The target was an ArsR-family transcriptional regulator from the Terrabacteria group, or possibly one domain of it. Its site was a largely helical surface, with aliphatic and aromatic side chains interspersed among polar and charged ones.

Target sequence: MLEVAGLSELFKVLGDETRTKILYLLSYRELCVCDLAEILEMSLPAVSHHLRLLKAMRLVKYRREGKMVYYSLDDDHIVNLIREAQAHFAEER

Starting minibinder, 90 residues: GEEVARAFKEFFGLYQKAVRLIESGEASVEELKKLRKEFREKAKELKKAIKESNLSPEERELYRNIYSFARGWEDAMFILAIRELAAANN

Here is the predicted structure of the unmutated complex.
Amino acid sequence: MLEVAGLSELFKVLGDETRTKILYLLSYRELCVCDLAEILEMSLPAVSHHLRLLKAMRLVKYRREGKMVYYSLDDDHIVNLIREAQAHFAEER
Amino acid sequence: GEEVARAFKEFFGLYQKAVRLIESGEASVEELKKLRKEFREKAKELKKAIKESNLSPEERELYRNIYSFARGWEDAMFILAIRELAAANN
């Protein structure tokens, strides 16, 4: 379980609906920037901006296949955060 | 405090209900759209509860950030599930 201070800083980074939507879609499958832009109805530059931030935070990774760049989650930390948040509020009873 | 915790519990409860419905393979597009609408209504209630709470500024900021994370995560789940189910019905 993360300490409150560490949890606060992590969720400060993750407290953006758009970045979280990208993380969820990538948890489902590997996707290119165009797929993300289409599903989220966003411009390619806007999606690319969020991906650069997520990559810098080591939350996503990518691979090149020809001219295509495919993104995926770096690991399963994000899913575990949702589970921990849910457990925290259940214990607040 | 307790009002915020109750609102989070209800909000995450809808997430678990949606996951079960999607995993069942028996969800209709209309059922998912109805759940997404209910999720949006509960999300508004949770956001209001955090904003009107007597929490410290630091704790309120934390809960707002958790809210934004969970809101985006759960909404993307609905977006993807509805798109995939609609495509399968064509």

All structures and binding effects described here were computed predictions rather than measurements.

In the starting model, binder helix 3 supplied most of the interface. Its I66, F69 and W73 covered a patch that included target F11, L14, T20, Y24 and I82, while its R71, D75 and R83 formed salt bridges with target E17, K21 and E38, respectively. From binder helix 1, F8 and F12 reached target F89. Each trial mutated the best binder so far, called the parent.

Trial 1 combined A to E at position 5 with G to S at position 72, and was predicted to make the binder inferior to the parent. Binder A5, in helix 1, had grazed target F89, and binder G72, in helix 3, had lightly touched target E17, T20 and K21. The variant could not be placed reliably on the target, leaving no new contacts to explain the decline.

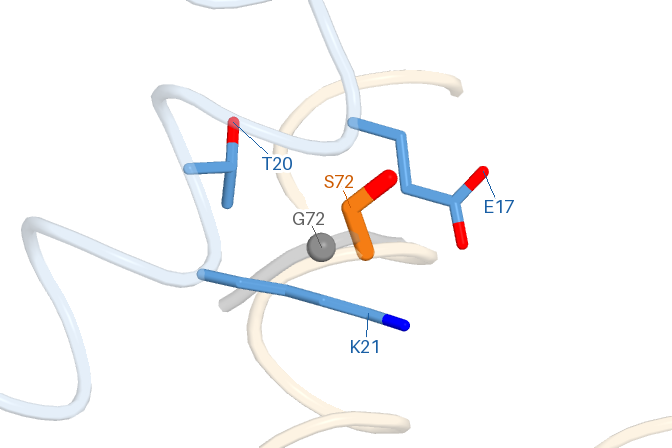
G to S at position 72 near target E17, T20 and K21, with the old side chain in gray, the new one in orange and target residues in blue. These views use one predicted model apiece and draw its polar contacts as dashes; some don't hold up in repeat predictions, and the text doesn't count them.

When trial 2 introduced V to A at position 19, G to S at position 72 and R to H at position 83, predicted binding improved. Binder S72 rested against target E17 and T20, plausibly filling space left by glycine. Binder H83 lay against target E38 and I39 without the arginine's salt bridge, and position 19 stayed off the interface. Elsewhere, binder Y15, L62 and W73 gained contacts while N65 and S68 lost some. No mutation could be credited alone, and all three were carried forward.

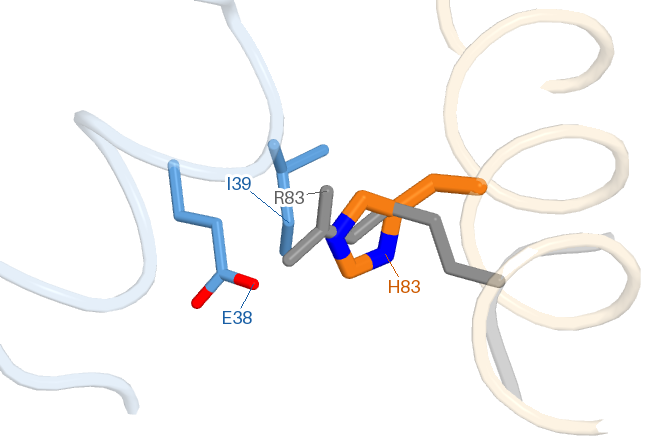
R to H at position 83, with target E38 and I39.

For the trial 3 variant, F to W at position 12, computed affinity declined sharply. In helix 1, binder F12 had contacted target Q86 and F89, whereas tryptophan kept only Q86. Binder Y15 also lost target Q86, and binder F69 lost target I78. The larger indole probably fitted poorly where the phenyl ring had sat, and the parent was retained.

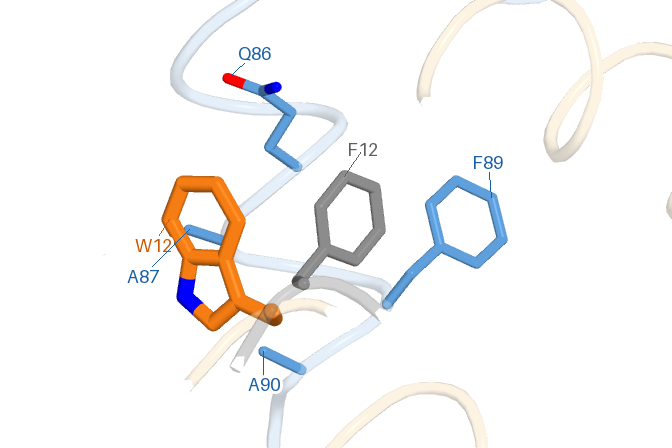
F to W at position 12, with target Q86, A87, F89 and A90.

In trial 4, K to E at position 44 and A to L at position 70 made the binder superior to the parent in modelled binding. Binder A70, in helix 3, had made no stable contact, but leucine reached target F11, a suitable partner for a longer nonpolar side chain. Position 44, in helix 2, remained out of contact. Binder F12 gained target A90, and binder L62 gained target A5 and a backbone hydrogen bond with target S8, although some other contacts lapsed. Leucine offered the more direct explanation but was not tested alone; both mutations were kept.

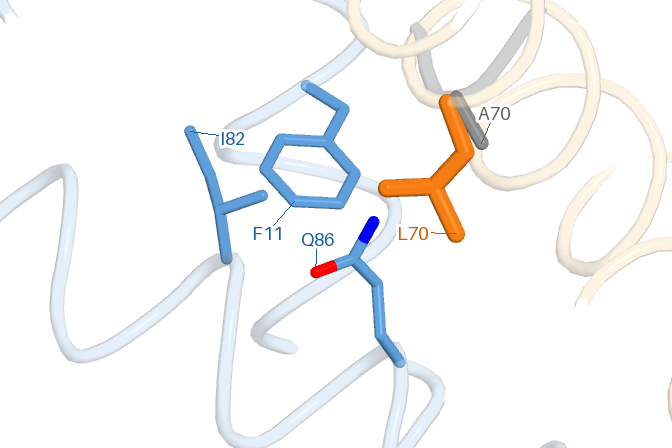
A to L at position 70, with target F11, I82 and Q86.

When trial 5 introduced A to E at position 5, F to W at position 12 and L to W at position 46, predicted binding declined. Binder positions 5 and 12 both lost target F89, and W12 also lost target A90. Binder W46 reached from helix 2 to target F89, which leucine had not done, but this apparently did not compensate. Binder K9 lost contact with target E92, and binder L62 gave up its recent gains.

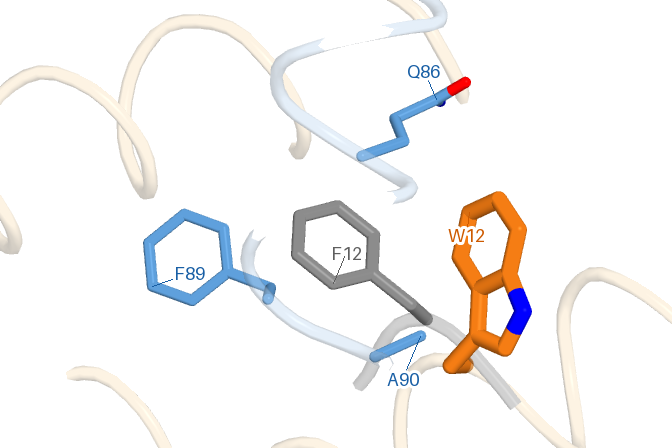
F to W at position 12, with target Q86, F89 and A90.

For the trial 6 variant, A to E at position 5 with L to W at position 46, computed affinity declined. Neither new side chain held a stable target contact, and the light touch between binder A5 and target F89 disappeared. Binder K9 and L62 suffered the same losses as in trial 5, despite gains by binder F8 and N65. Those losses therefore did not require tryptophan at position 12.

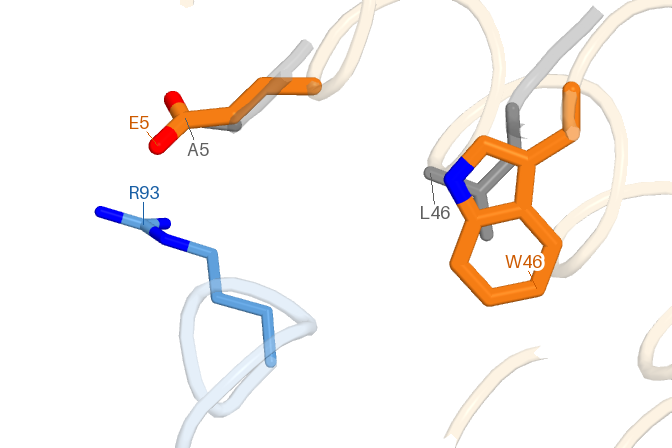
A to E at position 5 and L to W at position 46, with target R93.

In trial 7, Y to K at position 63 was predicted to leave the binder inferior to the parent. Binder Y63, in helix 3, had lain against target V4 and F89. Lysine kept F89 and added a hydrogen bond to target H88 and a salt bridge to target E92, but lost V4, and neighbouring contacts shifted in both directions. Exposed polar pairs compete with water, and these may have been worth less than the aromatic surface they replaced.

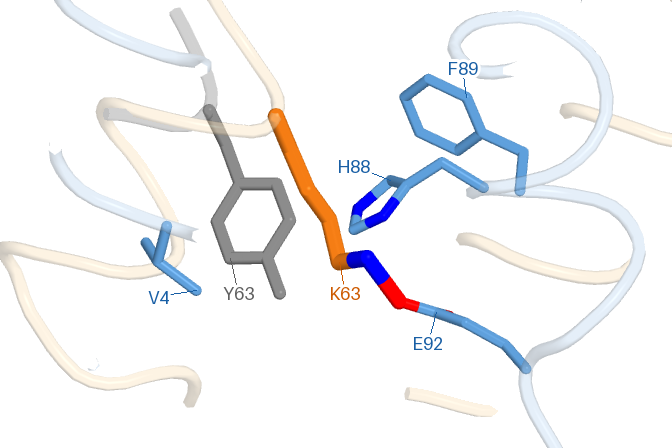
Y to K at position 63, with target V4, H88, F89 and E92.

When trial 8 introduced G to D at position 1, A to E at position 5 and L to W at position 46, modelled binding fell steeply. None of the new residues engaged the target consistently, and binder K9 and L62 again lost contacts. The drop exceeded that of trial 6, which pointed to the added aspartate in the binder's N-terminal loop, though the contacts did not show why.

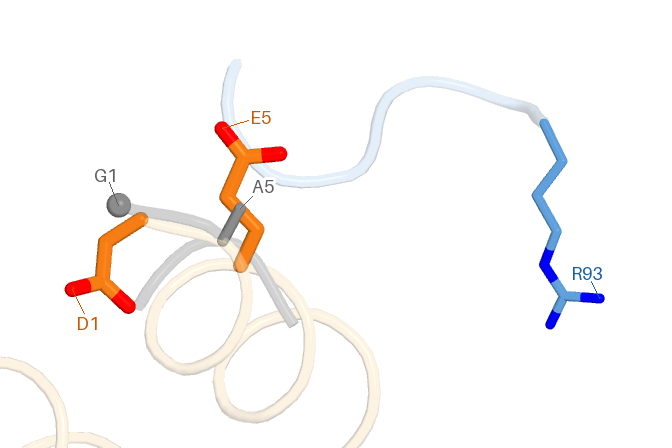
A to E at position 5 and G to D at position 1, with target R93.

For the trial 9 variant, with A to E at position 5, F to W at position 12 and L to A at position 85, predicted affinity declined greatly. Binder W12 kept target Q86 and A90, but neither it nor binder E5 reached target F89, and the losses at binder K9 and L62 recurred. Position 85, in helix 3, had no stable contact before or after. The result resembled that of W12 alone, although the other mutations may have contributed.

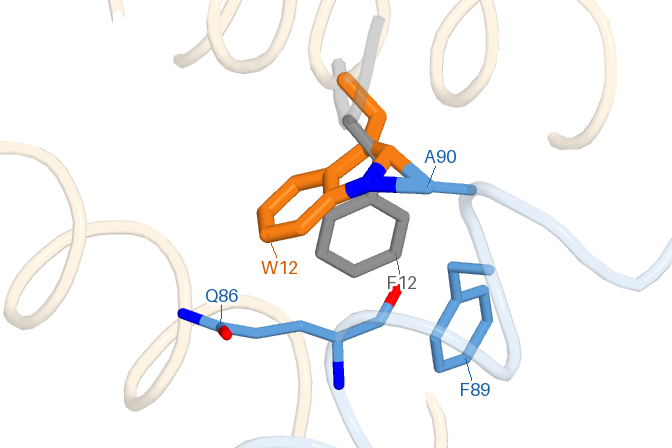
F to W at position 12, beside target Q86, F89 and A90.

In trial 10, F to K at position 8, K to R at position 9 and F to W at position 12 made the binder far inferior to the parent in computed binding. Both binder phenylalanines had contacted target F89, and binder K9 had formed a salt bridge with target E92. No dependable arrangement of the complex emerged. Replacing both rings plausibly undermined the hydrophobic contact of helix 1, but the individual effects could not be separated.

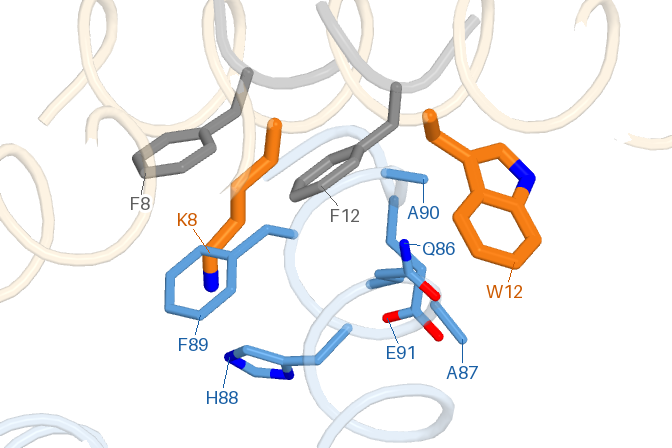
F to W at position 12 and F to K at position 8, overlaid on the parent's pose, with target Q86, A87, H88, F89, A90 and E91.

When trial 11 introduced G to D at position 1 alone, predicted binding declined sharply. Neither residue made a lasting target contact, yet binder K9 lost target E92 and binder N65 lost target S8. This supported the suspicion raised by trial 8, but the contacts did not account for so large an effect.

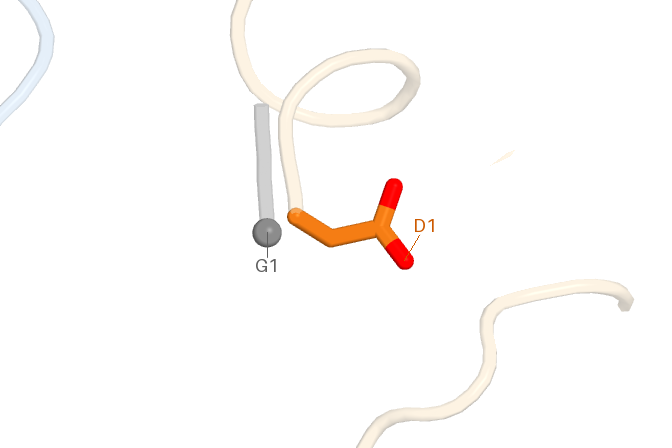
G to D at position 1, with no target residue close enough to be drawn.

For the trial 12 variant, L to N at position 62, computed affinity improved. Binder L62, early in helix 3, had touched target V4, A5 and S8, with a backbone hydrogen bond to S8. Asparagine confined its contact to that serine and also hydrogen-bonded to it. A small amide may have suited the neighbourhood of the hydroxyl better than leucine did, despite touching less of the target. The mutation joined the parent.

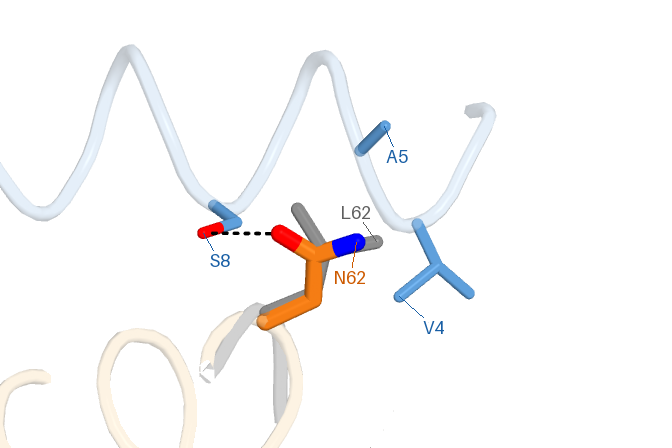
L to N at position 62, with target V4, A5 and S8.

In trial 13, Y to K at position 63 with S to G at position 68 gave a binder predicted to be inferior to the parent. Binder K63 exchanged the tyrosine's contacts with target V4 and F89 for a salt bridge to target E92, and binder L70 lost target F11. Position 68 had no stable contact either way, although glycine can destabilize a helix. As in trial 7, a new charge pair did not appear to make up for the ring.

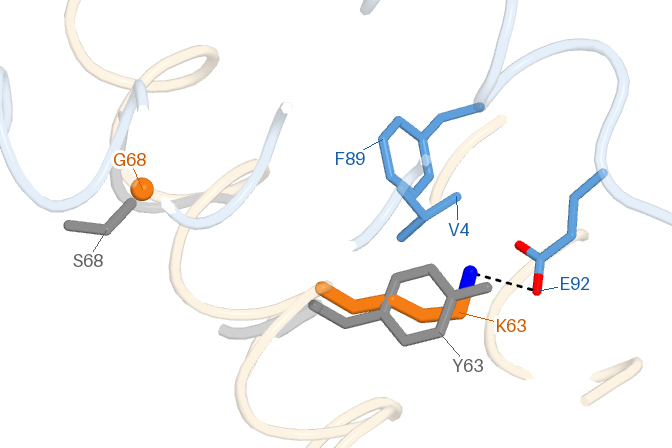
Y to K at position 63 and S to G at position 68, with target V4, F89 and E92.

When trial 14 introduced I to L at position 66, L to M at position 80 and E to Y at position 84, all in helix 3, modelled binding declined. Binder L66 kept target V4, L7, F11 and F89 but lost S8. Binder M80 added target Y24 to L25 and Y28, while binder Y84 traded a salt bridge with target R29 for contact with target I39. The lost charge pair or the altered side-chain shapes could have been responsible.

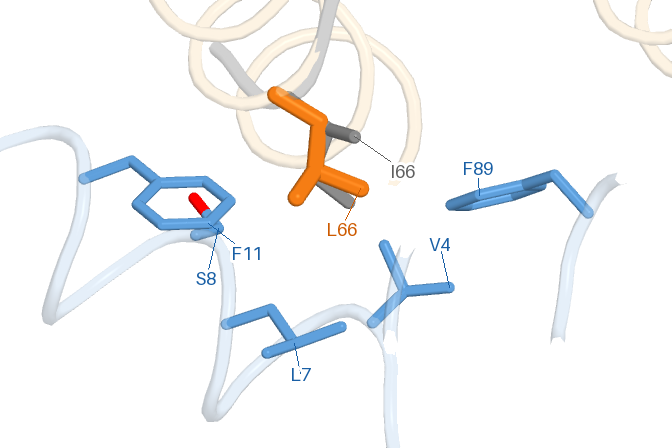
I to L at position 66, with target V4, L7, S8, F11 and F89.

For the trial 15 variant, F to N at position 69, predicted affinity dropped steeply. Binder F69, in helix 3, had sat among target F11, L14, T20 and I82, and the variant could not be positioned with confidence. A short polar side chain would probably leave this largely hydrophobic pocket underfilled, with few hydrogen-bond partners for its amide.

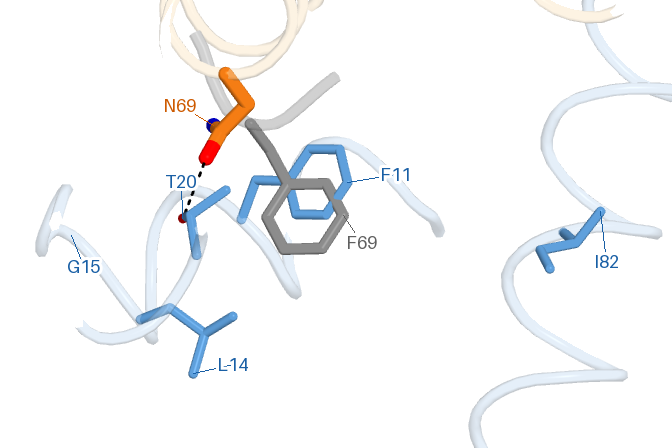
F to N at position 69, with target F11, L14, G15, T20 and I82.

In trial 16, K to T at position 9 left the binder on par with the parent in predicted binding. In this parent, binder K9 only brushed target A90 and E92. Threonine formed a hydrogen bond to the backbone of target A90, while binder L70 lost target F11. The gain and loss may have offset each other, and the mutation was not adopted.

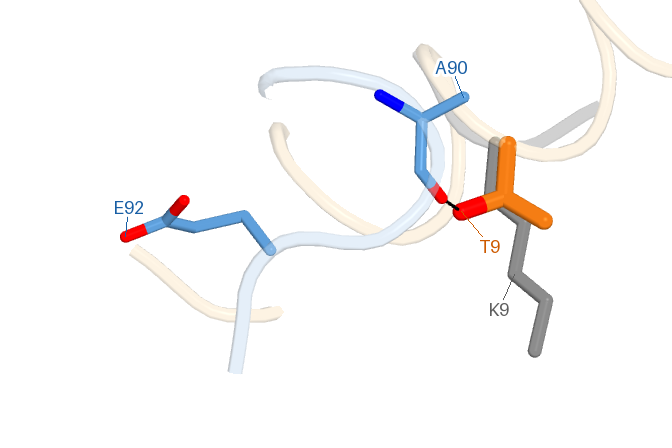
K to T at position 9, with target A90 and E92.

When trial 17 introduced A to S at position 76, computed binding declined. Both side chains lay against target K21 and Y24 from binder helix 3, so the contacts alone did not explain the result. A methyl group may have been better suited than a hydroxyl to the tyrosine ring and the aliphatic stem of the lysine.

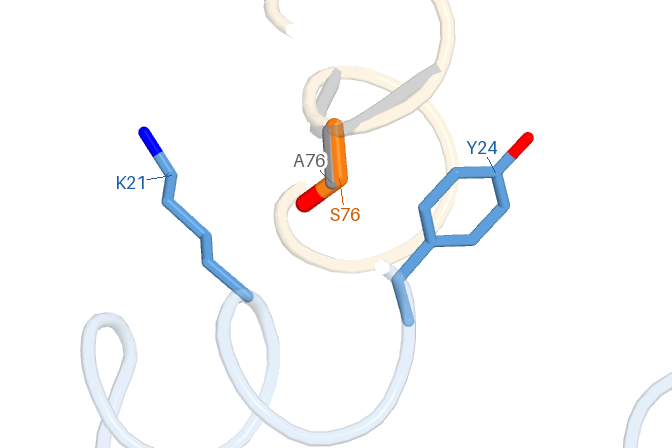
A to S at position 76, with target K21 and Y24.

In trial 18, L to W at position 46 alone was predicted to make the binder superior to the parent, and it was kept. Neither side chain held a stable target contact, but binder F8 gained target A90, binder K9 hydrogen-bonded to the backbone of target E92, and binder Y63 also hydrogen-bonded to that glutamate. The larger residue in helix 2 may have adjusted the neighbouring helices. Every earlier W46 variant had also carried binder E5, suggesting that the glutamate had masked a benefit, although those variants also lacked N62.

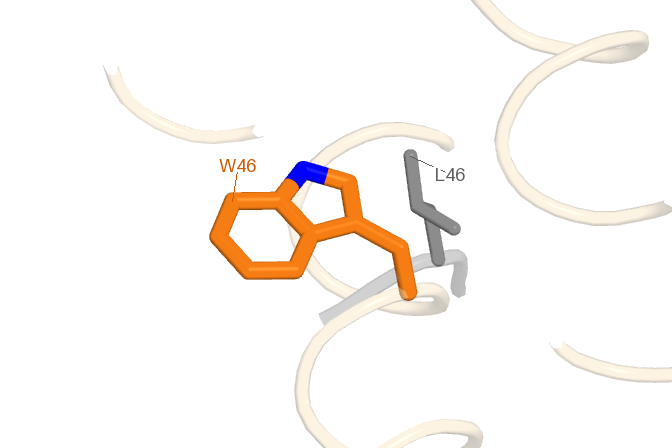
L to W at position 46, with no target residue close enough to be drawn.

The trial 18 design was the best overall, with a confidently modelled interface and far better predicted binding than the start. Its mutated residues were A19, E44, W46, N62, L70, S72 and H83.

Final sequence: GEEVARAFKEFFGLYQKAARLIESGEASVEELKKLRKEFREKAEEWKKAIKESNLSPEERENYRNIYSFLRSWEDAMFILAIHELAAANN

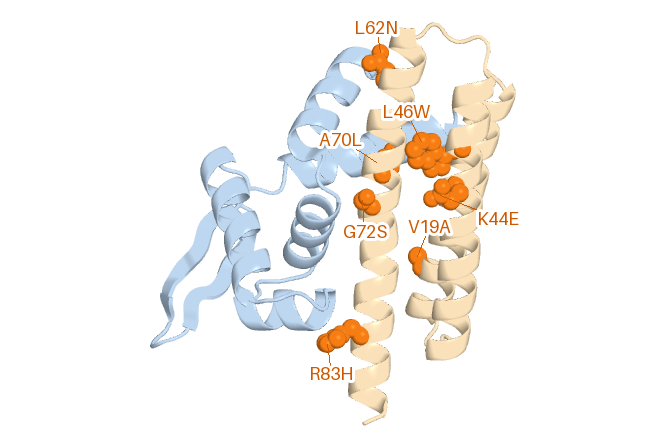
The whole final complex, with the target in pale blue, the binder in pale orange and side chains that differ from the start as orange spheres.

Overall, the predictions favored a hydrophobic face on binder helix 3. They placed an aromatic F69 among target F11, L14, T20 and I82, aliphatic I66 and L70 against target F11, and a small nonpolar A76 against target K21 and Y24. Binder W73, which was never varied, and L80 extended this face toward target Y24 and Y28. Around target Q86, F89 and A90, the favored binder presented the rings of F8, F12 and Y63, with a bulky W46 apparently helping indirectly. Polar residues completed the interface: binder N62 met target S8, S72 met target E17 and T20, D75 met target K21, H83 met target E38, and E84 met target R29. Of these polar residues, only N62 was tested alone.

The predictions disfavored enlarging binder position 12 to tryptophan, placing asparagine at 69 or serine at 76, replacing the ring at 63 with lysine, and putting aspartate at 1. Glutamate at position 5 appeared only in poorer variants, though never alone. On this target, they generally favored preserving well-fitted nonpolar contacts over trading them for new salt bridges.